User: My target is an Asp23/Gls24 family envelope stress response protein from Bacillota, possibly just one domain of it.

Target sequence: MPNKIISKDGTITITKDVIADIAGAATIECYGIVGMATQTLQDSLFQLIGTESLNKGISVKTKDDKISIDLYILVSYGTKISVVAQNIIENVRYKVEKLTGVGIEKINVIVQGVRTID

Starting antibody Fv: VH: QVQLVQSGAEVKKPGASVKVSCRASGYSVYDNGLSWVRQAPGQGLEWMGWIMEGFRASDYSQKLQGRVTMTTDTSTNTVYMELRTLQSDDTAVYYCARSYLEITEEPIIPYIAVWGQGTTVTVSS VL: DVVMTQSPLSLPVTLGQPASISCRSSQSLELNDFDNYLNWFQQGPGQSPRRLIYKSSNRDSGVPDRFSGSGSGTDFTLKISRVEAEDVGVYYCMQNLQSPPTFGGGTKVEIK

Predicted starting complex, target first:
């Protein structure tokens, strides 16, 4: 189980919600991020998600022994999207792995749009 | 709700240019991406390119490079697609569609979602 | 460019019966063993296309659950569990992993 920590004293299971909460916090601390966004579908308007519900902009998937994270974000003007996305991927991987001990196979950044910070 | 309304049908002669408009509502063309796709009569779909004005970024199909330009007018919330040096095989229905991006590693992956109603462009001598 | 091949080209179906459309890509559409970058669109007669499925199996908002996508790598399938009259039209698969995005040739679904 890729979301389990096994020791001589027993087994700790890290829930998808915990992984998503850590990923959300790590995402919003990165430069160039306005915040997390709702998962946009064909006819829906995306919305900025409040900091108390960041995990609603995050999808955590497990397959066999591997974990994948999708991050739905809004970025600020004047940033290079590839740099912002790479910094997010690096920080989310670092924080999730450091705080949980769970390995992350893939991190995808879905840019829902650009927003002015007023 | 996102809606994309395109300009009306056009008839052009070979060698001319056409400029098709796509006006968005519920959706800022400056803040979000938009793709263009065309469909020749009785044929399948062909991707032409996308534009995301907020990032000052665009990508055009290599087949059409040099002949296509996409621009935005934020005051009217409209994207324009101009195709120059028209030939008869450019006769098609031209669609605009909402786009968004996924960044995984090296590849930037464009998605195509809500489509406009289409604009018929006929090129005939 | 990635070549997308659909079969069949024409699919006559009986109302209430299942239908299945195949799409094959010239290159794998799978990335990192998790996601397959294959999308399905439906175009009704005289209408613009509508996205049904993205990432091979995710139904778009407002798409009936009788539509389902499956497959991985190079081979993908769109299924309609019970065909309804409104399902007539042309169905296209599209890959978006490699630039440019490319579409299959289409499958025309007709009643009968």
């Amino acid at each position: 189980m890729p979301n389990k920590i096994i020791s001589k004293d027993g087994t700790i299971t890290i829930t998808k919600d915990v992984i998503a909460d850590i990923a959300g916090a790590a995402t919003i601390e990165c430069y160039g991020i306005v915040g997390m966004a709702t998962q946009t579908l064909q006819d829906s308007l995306f919305q900025l998600i409040g900091t108390e519900s960041l995990n609603k902009g995050i999808s955590v998937k497990t397959k066999d022994d591997k974990i994948s994270i999708d991050l739905y974000i809004l970025v600020s003007y004047g940033t290079k999207i590839s740099v912002v996305a790479q910094n997010i991927i690096e920080n989310v991987r670092y924080k999730v792995e450091k705080l949980t001990g769970v390995g992350i196979e893939k991190i995808n950044v879905i840019v829902q749009g650009v927003r002015t910070i007023d | 709700q996102v809606q994309l309304v395109q300009s009306g049908a056009e008839v052009k002669k070979p060698g001319a240019s056409v400029k098709v408009s796509c006006r968005a509502s519920g959706y800022s063309v400056y803040d979000n991406g938009l793709s263009w796709v065309r469909q020749a009569p009785g044929q399948g779909l062909e991707w032409m390119g996308w534009i995301m004005e907020g990032f000052r970024a665009s990508d055009y199909s290599q087949k059409l490079q040099g002949r296509v330009t996409m621009t935005t007018d934020t005051s009217t919330n409209t994207v324009y697609m101009e195709l120059r040096t028209l030939q008869s095989d450019d006769t098609a229905v031209y669609y605009c569609a909402r786009s968004y991006l996924e960044i995984t590693e090296e590849p930037i992956i464009p998605y195509i979602a809500v489509w406009g109603q289409g604009t018929t462009v006929t090129v005939s001598s | 460019d990635v070549v997308m091949t659909q079969s069949p080209l024409s699919l006559p179906v009986t109302l209430g019966q299942p239908a299945s459309i195949s799409c094959r890509s010239s290159q794998s559409l799978e990335l990192n063993d998790f996601d397959n970058y294959l999308n399905w669109f439906q175009q009704g007669p005289g209408q613009s296309p509508r996205r049904l499925i993205y990432k091979s199996s995710n139904r778009d908002s407002g798409v009936p659950d009788r539509f389902s996508g499956s497959g991985s790598g190079t081979d993908f399938t769109l299924k309609i569990s019970r065909v309804e009259a409104e399902d007539v039209g042309v169905y296209y698969c599209m890959q978006n992993l490699q630039s440019p995005p490319t579409f299959g040739g289409g499958t025309k679904v007709e009643i009968k």

Where is the site?

Reply: It spans the target's strands around Lys61 to Asp70 and Lys106 to Val111, a neighbouring helix and several loops. Binder residues carry HC or LC for heavy or light chain, unlabelled residues are the target's, and numbering is sequential along each chain. All structures and outcomes here are computed, not measured.

User: Would valine in place of HC Gly54, with isoleucine in place of HC Leu101, make the binder better?

Reply: Probably not; it looks worse. HC Gly54 has no steady contact, while HC Leu101 pairs backbone to backbone with Val111. The variant cannot be placed reliably. Both new side chains branch near the backbone and might strain their loops. The starting design remains the current lead.

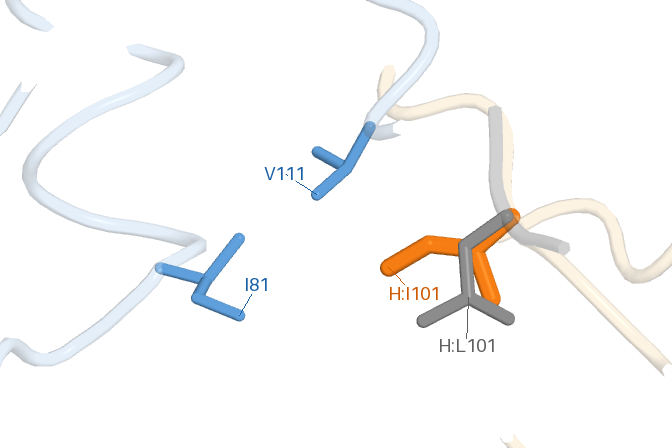
Isoleucine in place of HC Leu101 near Ile81 and Val111, with the old side chain gray, the new one orange and target residues blue. The close-ups each come from a single predicted structure, whose polar contacts are dashed; the text follows the consensus of the predictions, so the two can differ.

User: Does isoleucine in place of LC Leu31, with proline in place of LC Asp35, compromise recognition?

Reply: Yes, predicted recognition suffers, and no dependable pose emerges. LC Leu31 rests against Lys106. LC Asp35, though close to the like-charged Asp70, forms salt bridges with Lys61 and Lys106 and a hydrogen bond with Asn108. Proline's side chain can supply none of these bonds, making it the likelier cause.

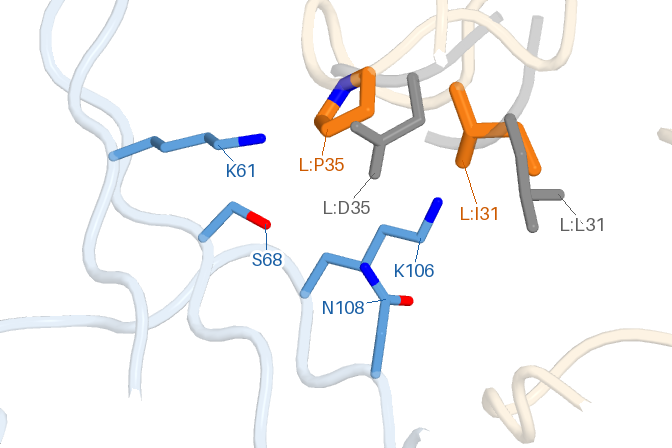
Proline in place of LC Asp35 and isoleucine in place of LC Leu31, with target Lys61, Lys106 and Asn108.

User: What happens to binding with tyrosine in place of HC Arg98 and aspartate in place of LC Phe34?

Reply: It likely goes down. HC Arg98 only grazes the target, but LC Phe34 lies against Lys61 to Lys63, Lys66 to Ser68 and Glu105. The variant's pose is uncertain. Lysines have long hydrocarbon stems, which may suit a ring better than a small acid, though either mutation could be responsible.

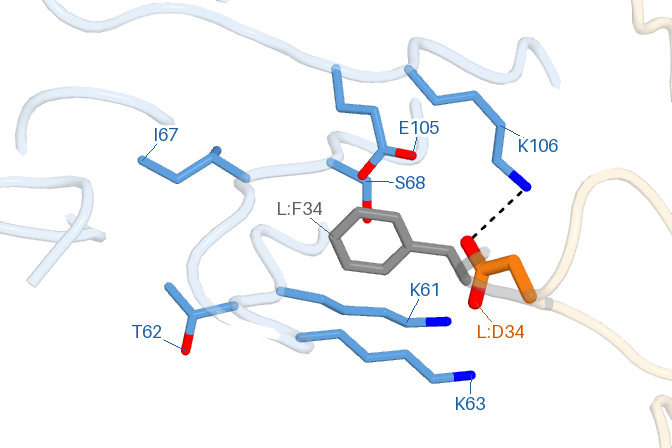
Aspartate in place of LC Phe34, with target Lys61, Lys63, Ile67 and Glu105.

User: Would phenylalanine in place of HC Tyr100 improve the binder?

Reply: Probably not; it looks unchanged. The tyrosine sits against Ile110, whereas phenylalanine just brushes Thr40, Gln42 and Gln112. HC Tyr111 gains contact with Leu41, perhaps compensating. The current lead stays.

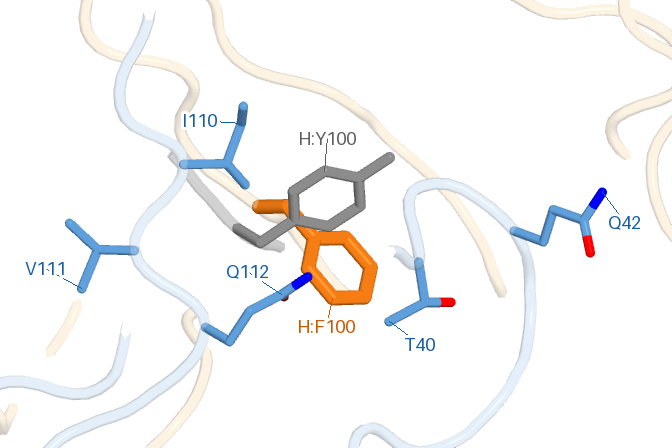
Phenylalanine in place of HC Tyr100, with target Thr40, Gln42, Ile110 and Gln112.

User: Does tyrosine in place of LC Ser61 compromise recognition?

Reply: No, predicted recognition is about the same, so it is not kept. Serine has no steady contact, and tyrosine reaches Thr40, Leu41 and Gln42. However, LC Arg51 and LC Asp60 lose hold of Gln42, so the gains and losses may cancel.

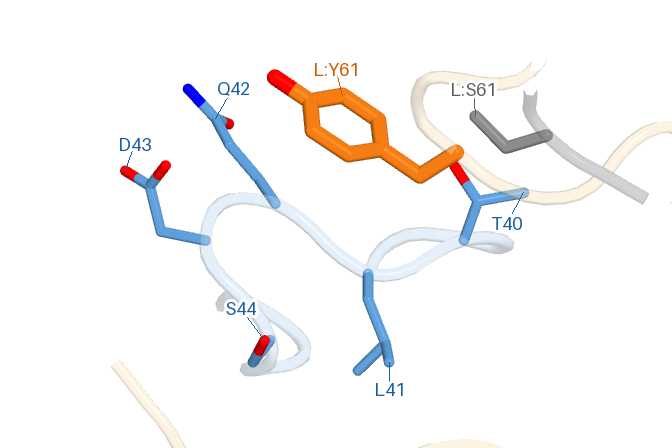
Tyrosine in place of LC Ser61, beside target Thr40, Leu41 and Gln42.

User: What happens to binding with isoleucine in place of HC Gly54?

Reply: It likely goes down. The glycine has no steady contact to lose, yet the complex no longer models reliably. Together with the valine variant, this suggests that CDR-H2 needs glycine's small size or backbone freedom.

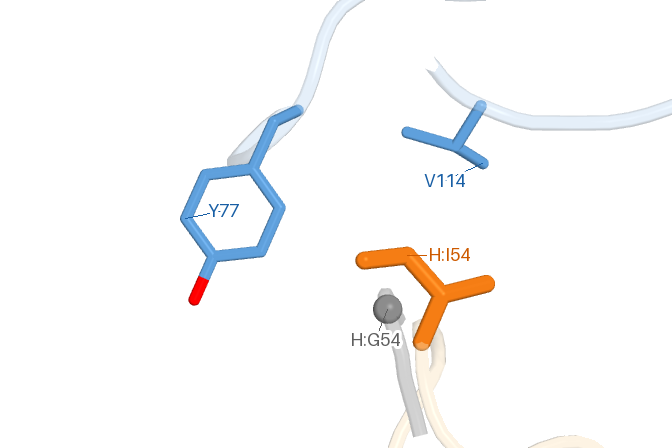
Isoleucine in place of HC Gly54, with target Tyr77 and Val114.

User: Would alanine in place of LC Asn32 make the binder better?

Reply: Probably, yes, and this becomes the current lead. Both residues lie against Lys106, and LC Arg51 loses its hydrogen bond to Gln42, so the contacts don't explain the gain. A methyl group may fit the lysine's stem better than a polar amide.

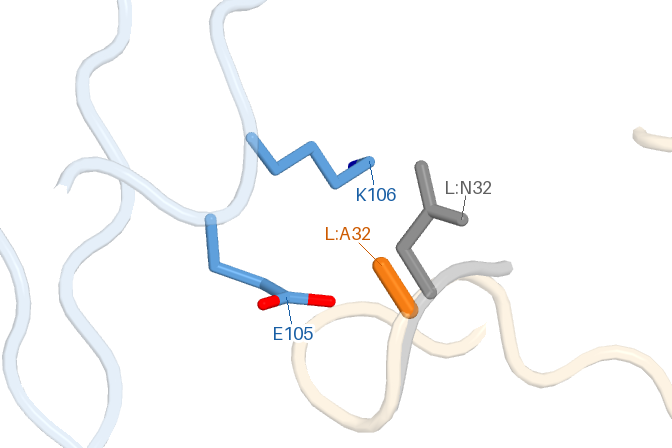
Alanine in place of LC Asn32, beside target Glu105 and Lys106.

User: Does phenylalanine in place of HC Tyr30, with proline in place of HC Arg98, compromise recognition?

Reply: Yes, it is predicted to. Phenylalanine still touches Tyr77 but lacks the tyrosine's hydrogen bond to it. Proline gives up the contact HC Arg98 makes with Phe46 in the current lead, and may distort the base of CDR-H3. Their effects cannot be separated.

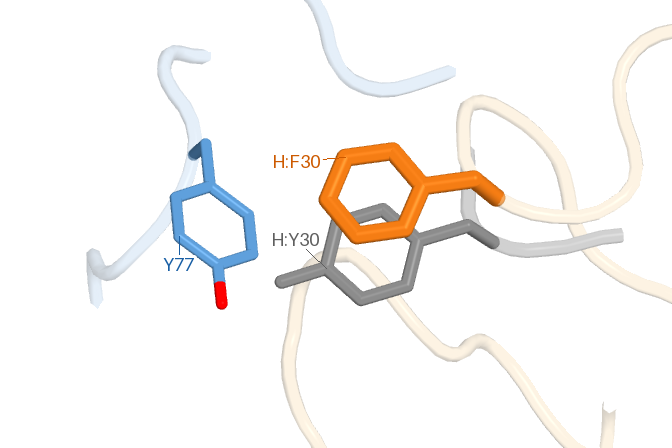
Phenylalanine in place of HC Tyr30, beside target Tyr77.

User: What happens to binding with serine in place of HC Arg56 and tyrosine in place of LC Phe34?

Reply: It likely drops sharply, with no trustworthy pose. HC Arg56 hydrogen-bonds to Tyr77, which serine may be too short to reach. Tyrosine adds a hydroxyl to a closely surrounded ring, possibly crowding it. Either could matter.

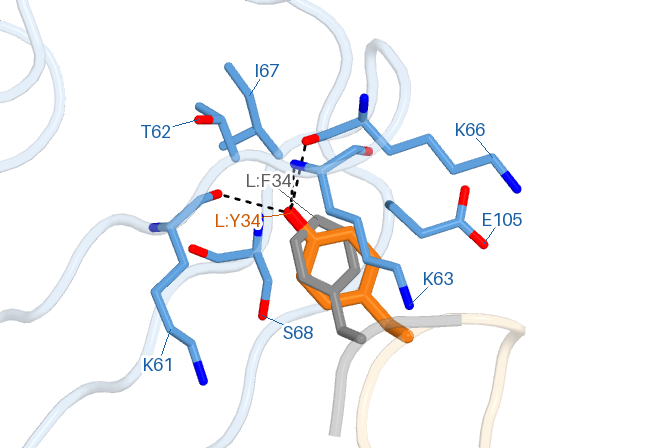
Tyrosine in place of LC Phe34, with target Lys61 to Lys63, Lys66 to Ser68 and Glu105.

User: Would phenylalanine in place of HC Val29, with asparagine in place of HC Thr104, improve the binder?

Reply: Probably, yes; both enter the current lead. HC Thr104 merely rests against Asn108, while asparagine hydrogen-bonds to it, as amides readily do. That is a plausible reason, but HC Phe29 could help by shaping its loop, even though, like the valine, it has no steady target contact in this variant.

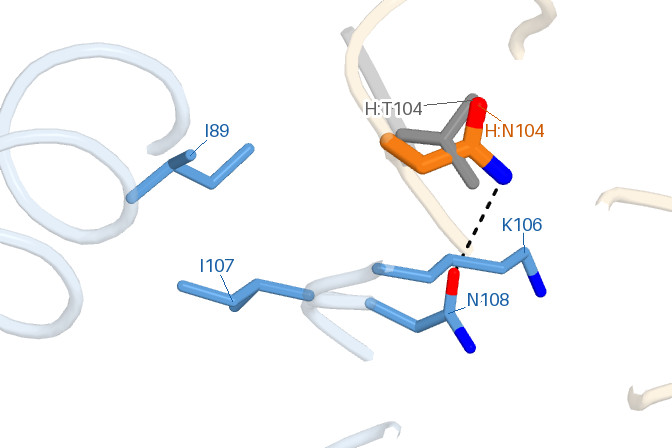
Asparagine in place of HC Thr104, with target Ile89, Ile107 and Asn108.

User: Does histidine in place of LC Phe34 compromise recognition?

Reply: Yes, predicted recognition is severely compromised. Phenylalanine's broad contact between Lys61 and Ser68 gives way to an uncertain pose. This mutation stands alone, so a smaller, polar ring appears inadequate. A need for a nonpolar ring of the right size would also fit the aspartate and tyrosine variants.

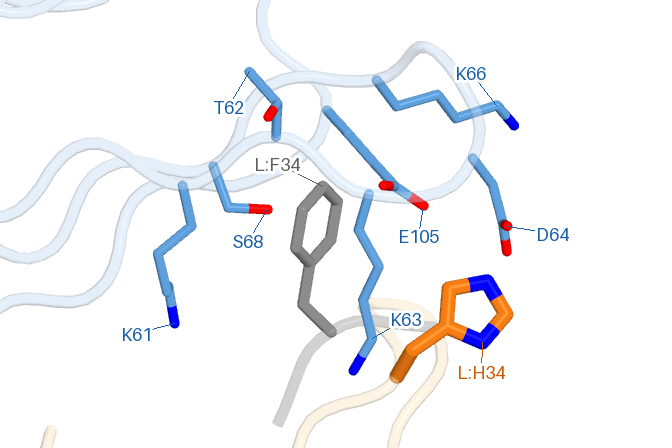
Histidine in place of LC Phe34, with target Lys61, Lys63, Lys66 and Glu105.

User: What happens to binding with phenylalanine in place of HC Tyr100 and histidine in place of LC Tyr37?

Reply: It likely goes down. The HC ring moves from Ile110 to Leu41 and Gln42. Histidine loses LC Tyr37's hydrogen bond to Lys106, and LC Leu31 and LC Asp33 also lose contacts, although HC Glu105 gains a salt bridge to Lys106. The HC mutation was neutral alone in the starting design, so the shorter histidine is the main suspect.

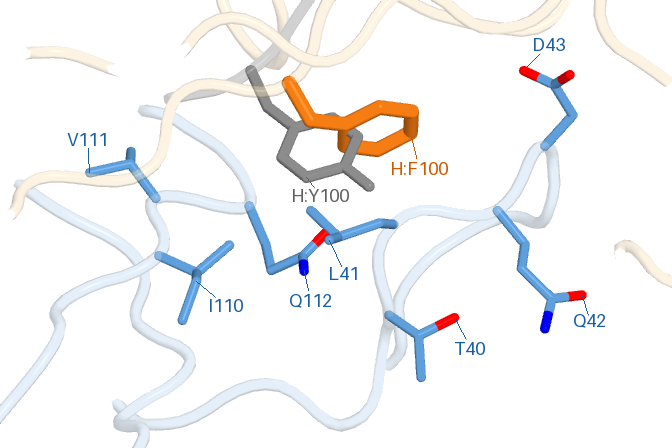
Phenylalanine in place of HC Tyr100, with target Leu41, Gln42 and Ile110.

User: Would lysine in place of LC Tyr54, with serine in place of LC Asp60, make the binder better?

Reply: Probably not; it looks far worse. The original residues only skim Gln39 and Leu41, respectively, yet the variant has no reliable pose. Such light contacts don't explain it. Added positive charge or disturbed support for the binder's loops might.

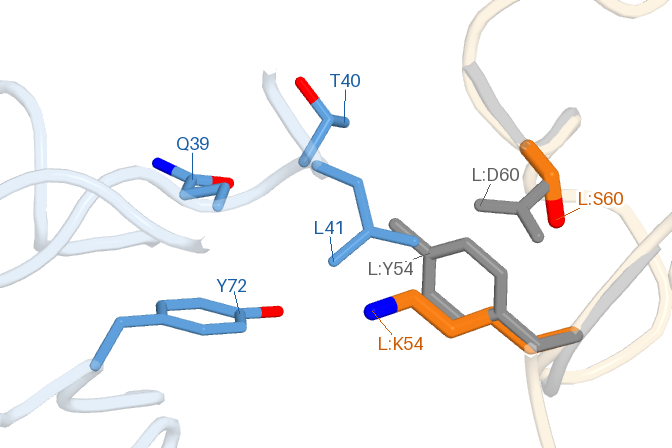
Lysine in place of LC Tyr54 and serine in place of LC Asp60, overlaid on the current lead's pose near target Gln39 and Leu41.

User: Does tyrosine in place of LC Phe34, with proline in place of LC Lys55, compromise recognition?

Reply: Yes, heavily, according to the prediction, and the pose is unresolved. LC Lys55 sits near the like-charged Lys61 but forms a salt bridge with Asp70, which proline cannot. Tyrosine again alters the closely packed LC Phe34 ring, though it is never tested alone.

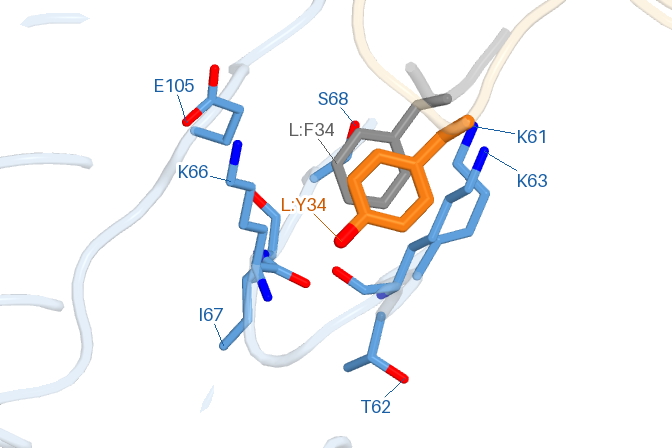
Tyrosine in place of LC Phe34, overlaid on the current lead's pose with target Lys61 to Lys63 and Lys66 to Ser68.

User: What happens to binding with glycine in place of HC Asp31 and isoleucine in place of LC Leu31?

Reply: It likely goes up, and both join the current lead. Glycine gives up a salt bridge with Arg115 and only brushes Phe46 and Gln112 to Val114, while HC Asn104 gains a hydrogen bond to Gln86. Glycine may let its loop settle better, though neither mutation is isolated. Isoleucine keeps the Lys106 contact, which points further to proline as the problem in its earlier pairing.

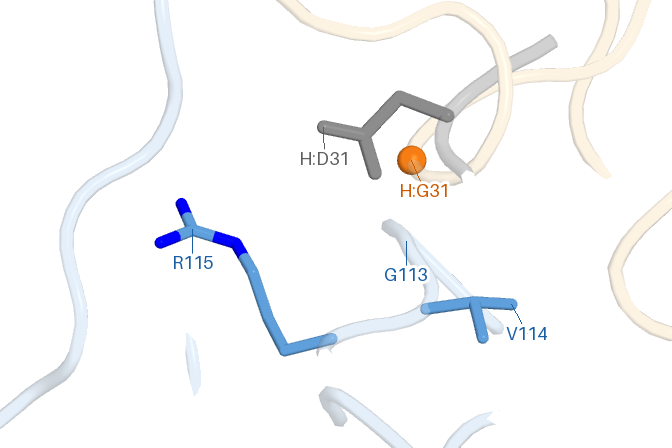
Glycine in place of HC Asp31, with target Gly113, Val114 and Arg115.

User: Would isoleucine in place of HC Ser28, with aspartate in place of HC Tyr30, improve the binder?

Reply: Probably, yes, making this the current lead. Neither residue at HC position 28 has a steady contact, and aspartate touches Tyr77 as tyrosine did. HC Asn32 gains a hydrogen bond to Val114's backbone, while the Gln86 bond disappears. The pair may reshape CDR-H1 favorably.

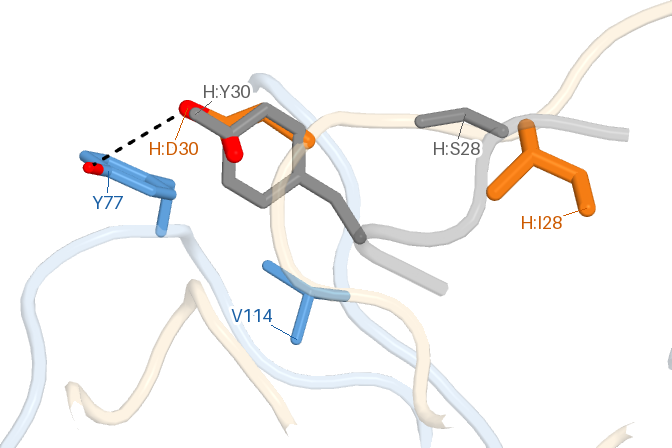
Aspartate in place of HC Tyr30 and isoleucine in place of HC Ser28, with target Tyr77 and Val114.

User: Which design is best overall?

Reply: That one, carrying HC Ile28, HC Phe29, HC Asp30, HC Gly31, HC Asn104, LC Ile31 and LC Ala32. It is predicted to be far better than the start, with moderate confidence in its interface.

Final sequence: VH: QVQLVQSGAEVKKPGASVKVSCRASGYIFDGNGLSWVRQAPGQGLEWMGWIMEGFRASDYSQKLQGRVTMTTDTSTNTVYMELRTLQSDDTAVYYCARSYLEINEEPIIPYIAVWGQGTTVTVSS VL: DVVMTQSPLSLPVTLGQPASISCRSSQSLEIADFDNYLNWFQQGPGQSPRRLIYKSSNRDSGVPDRFSGSGSGTDFTLKISRVEAEDVGVYYCMQNLQSPPTFGGGTKVEIK

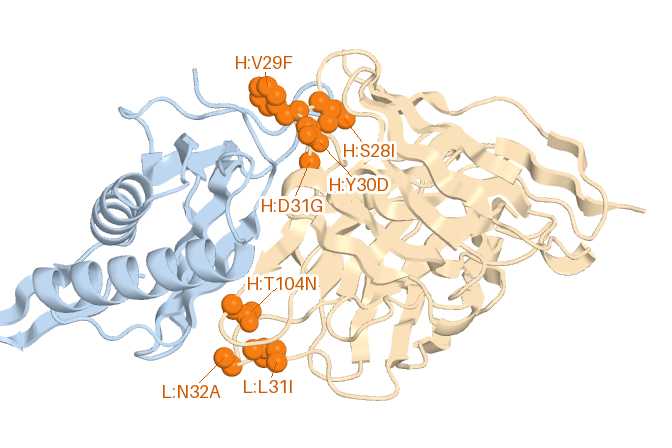
The whole final complex, target pale blue and binder pale orange, with side chains that differ from the start as orange spheres.

User: What does this target want from a binder?

Reply: The predictions favor a CDR-H3 that pairs with the target's strand, through backbone bonds from HC Leu101 to Val111 and HC Ile103 to Val109. Hydrophobic side chains cover the adjacent surface: HC Ile103 on Ile81 and Ala85, and HC Phe55 on Val75, Ile81, Val111 and Val114.

Across the lysine-rich strands, they favor phenylalanine at LC position 34, flanked by charged and polar partners: LC Asp35 for Lys61 and Lys106, LC Tyr37 for Lys106, and LC Lys55 for Asp70. Nonpolar residues at LC positions 31 and 32 suit Lys106, and an amide at HC position 104 suits Asn108. CDR-H1 has room for change, although its gains all come in pairs.

The clearest things to avoid are histidine at LC position 34 and isoleucine at HC position 54. Paired mutations also caution against other replacements of those residues, against proline at HC position 98 or LC positions 35 and 55, and against changing LC Tyr54 and LC Asp60 together.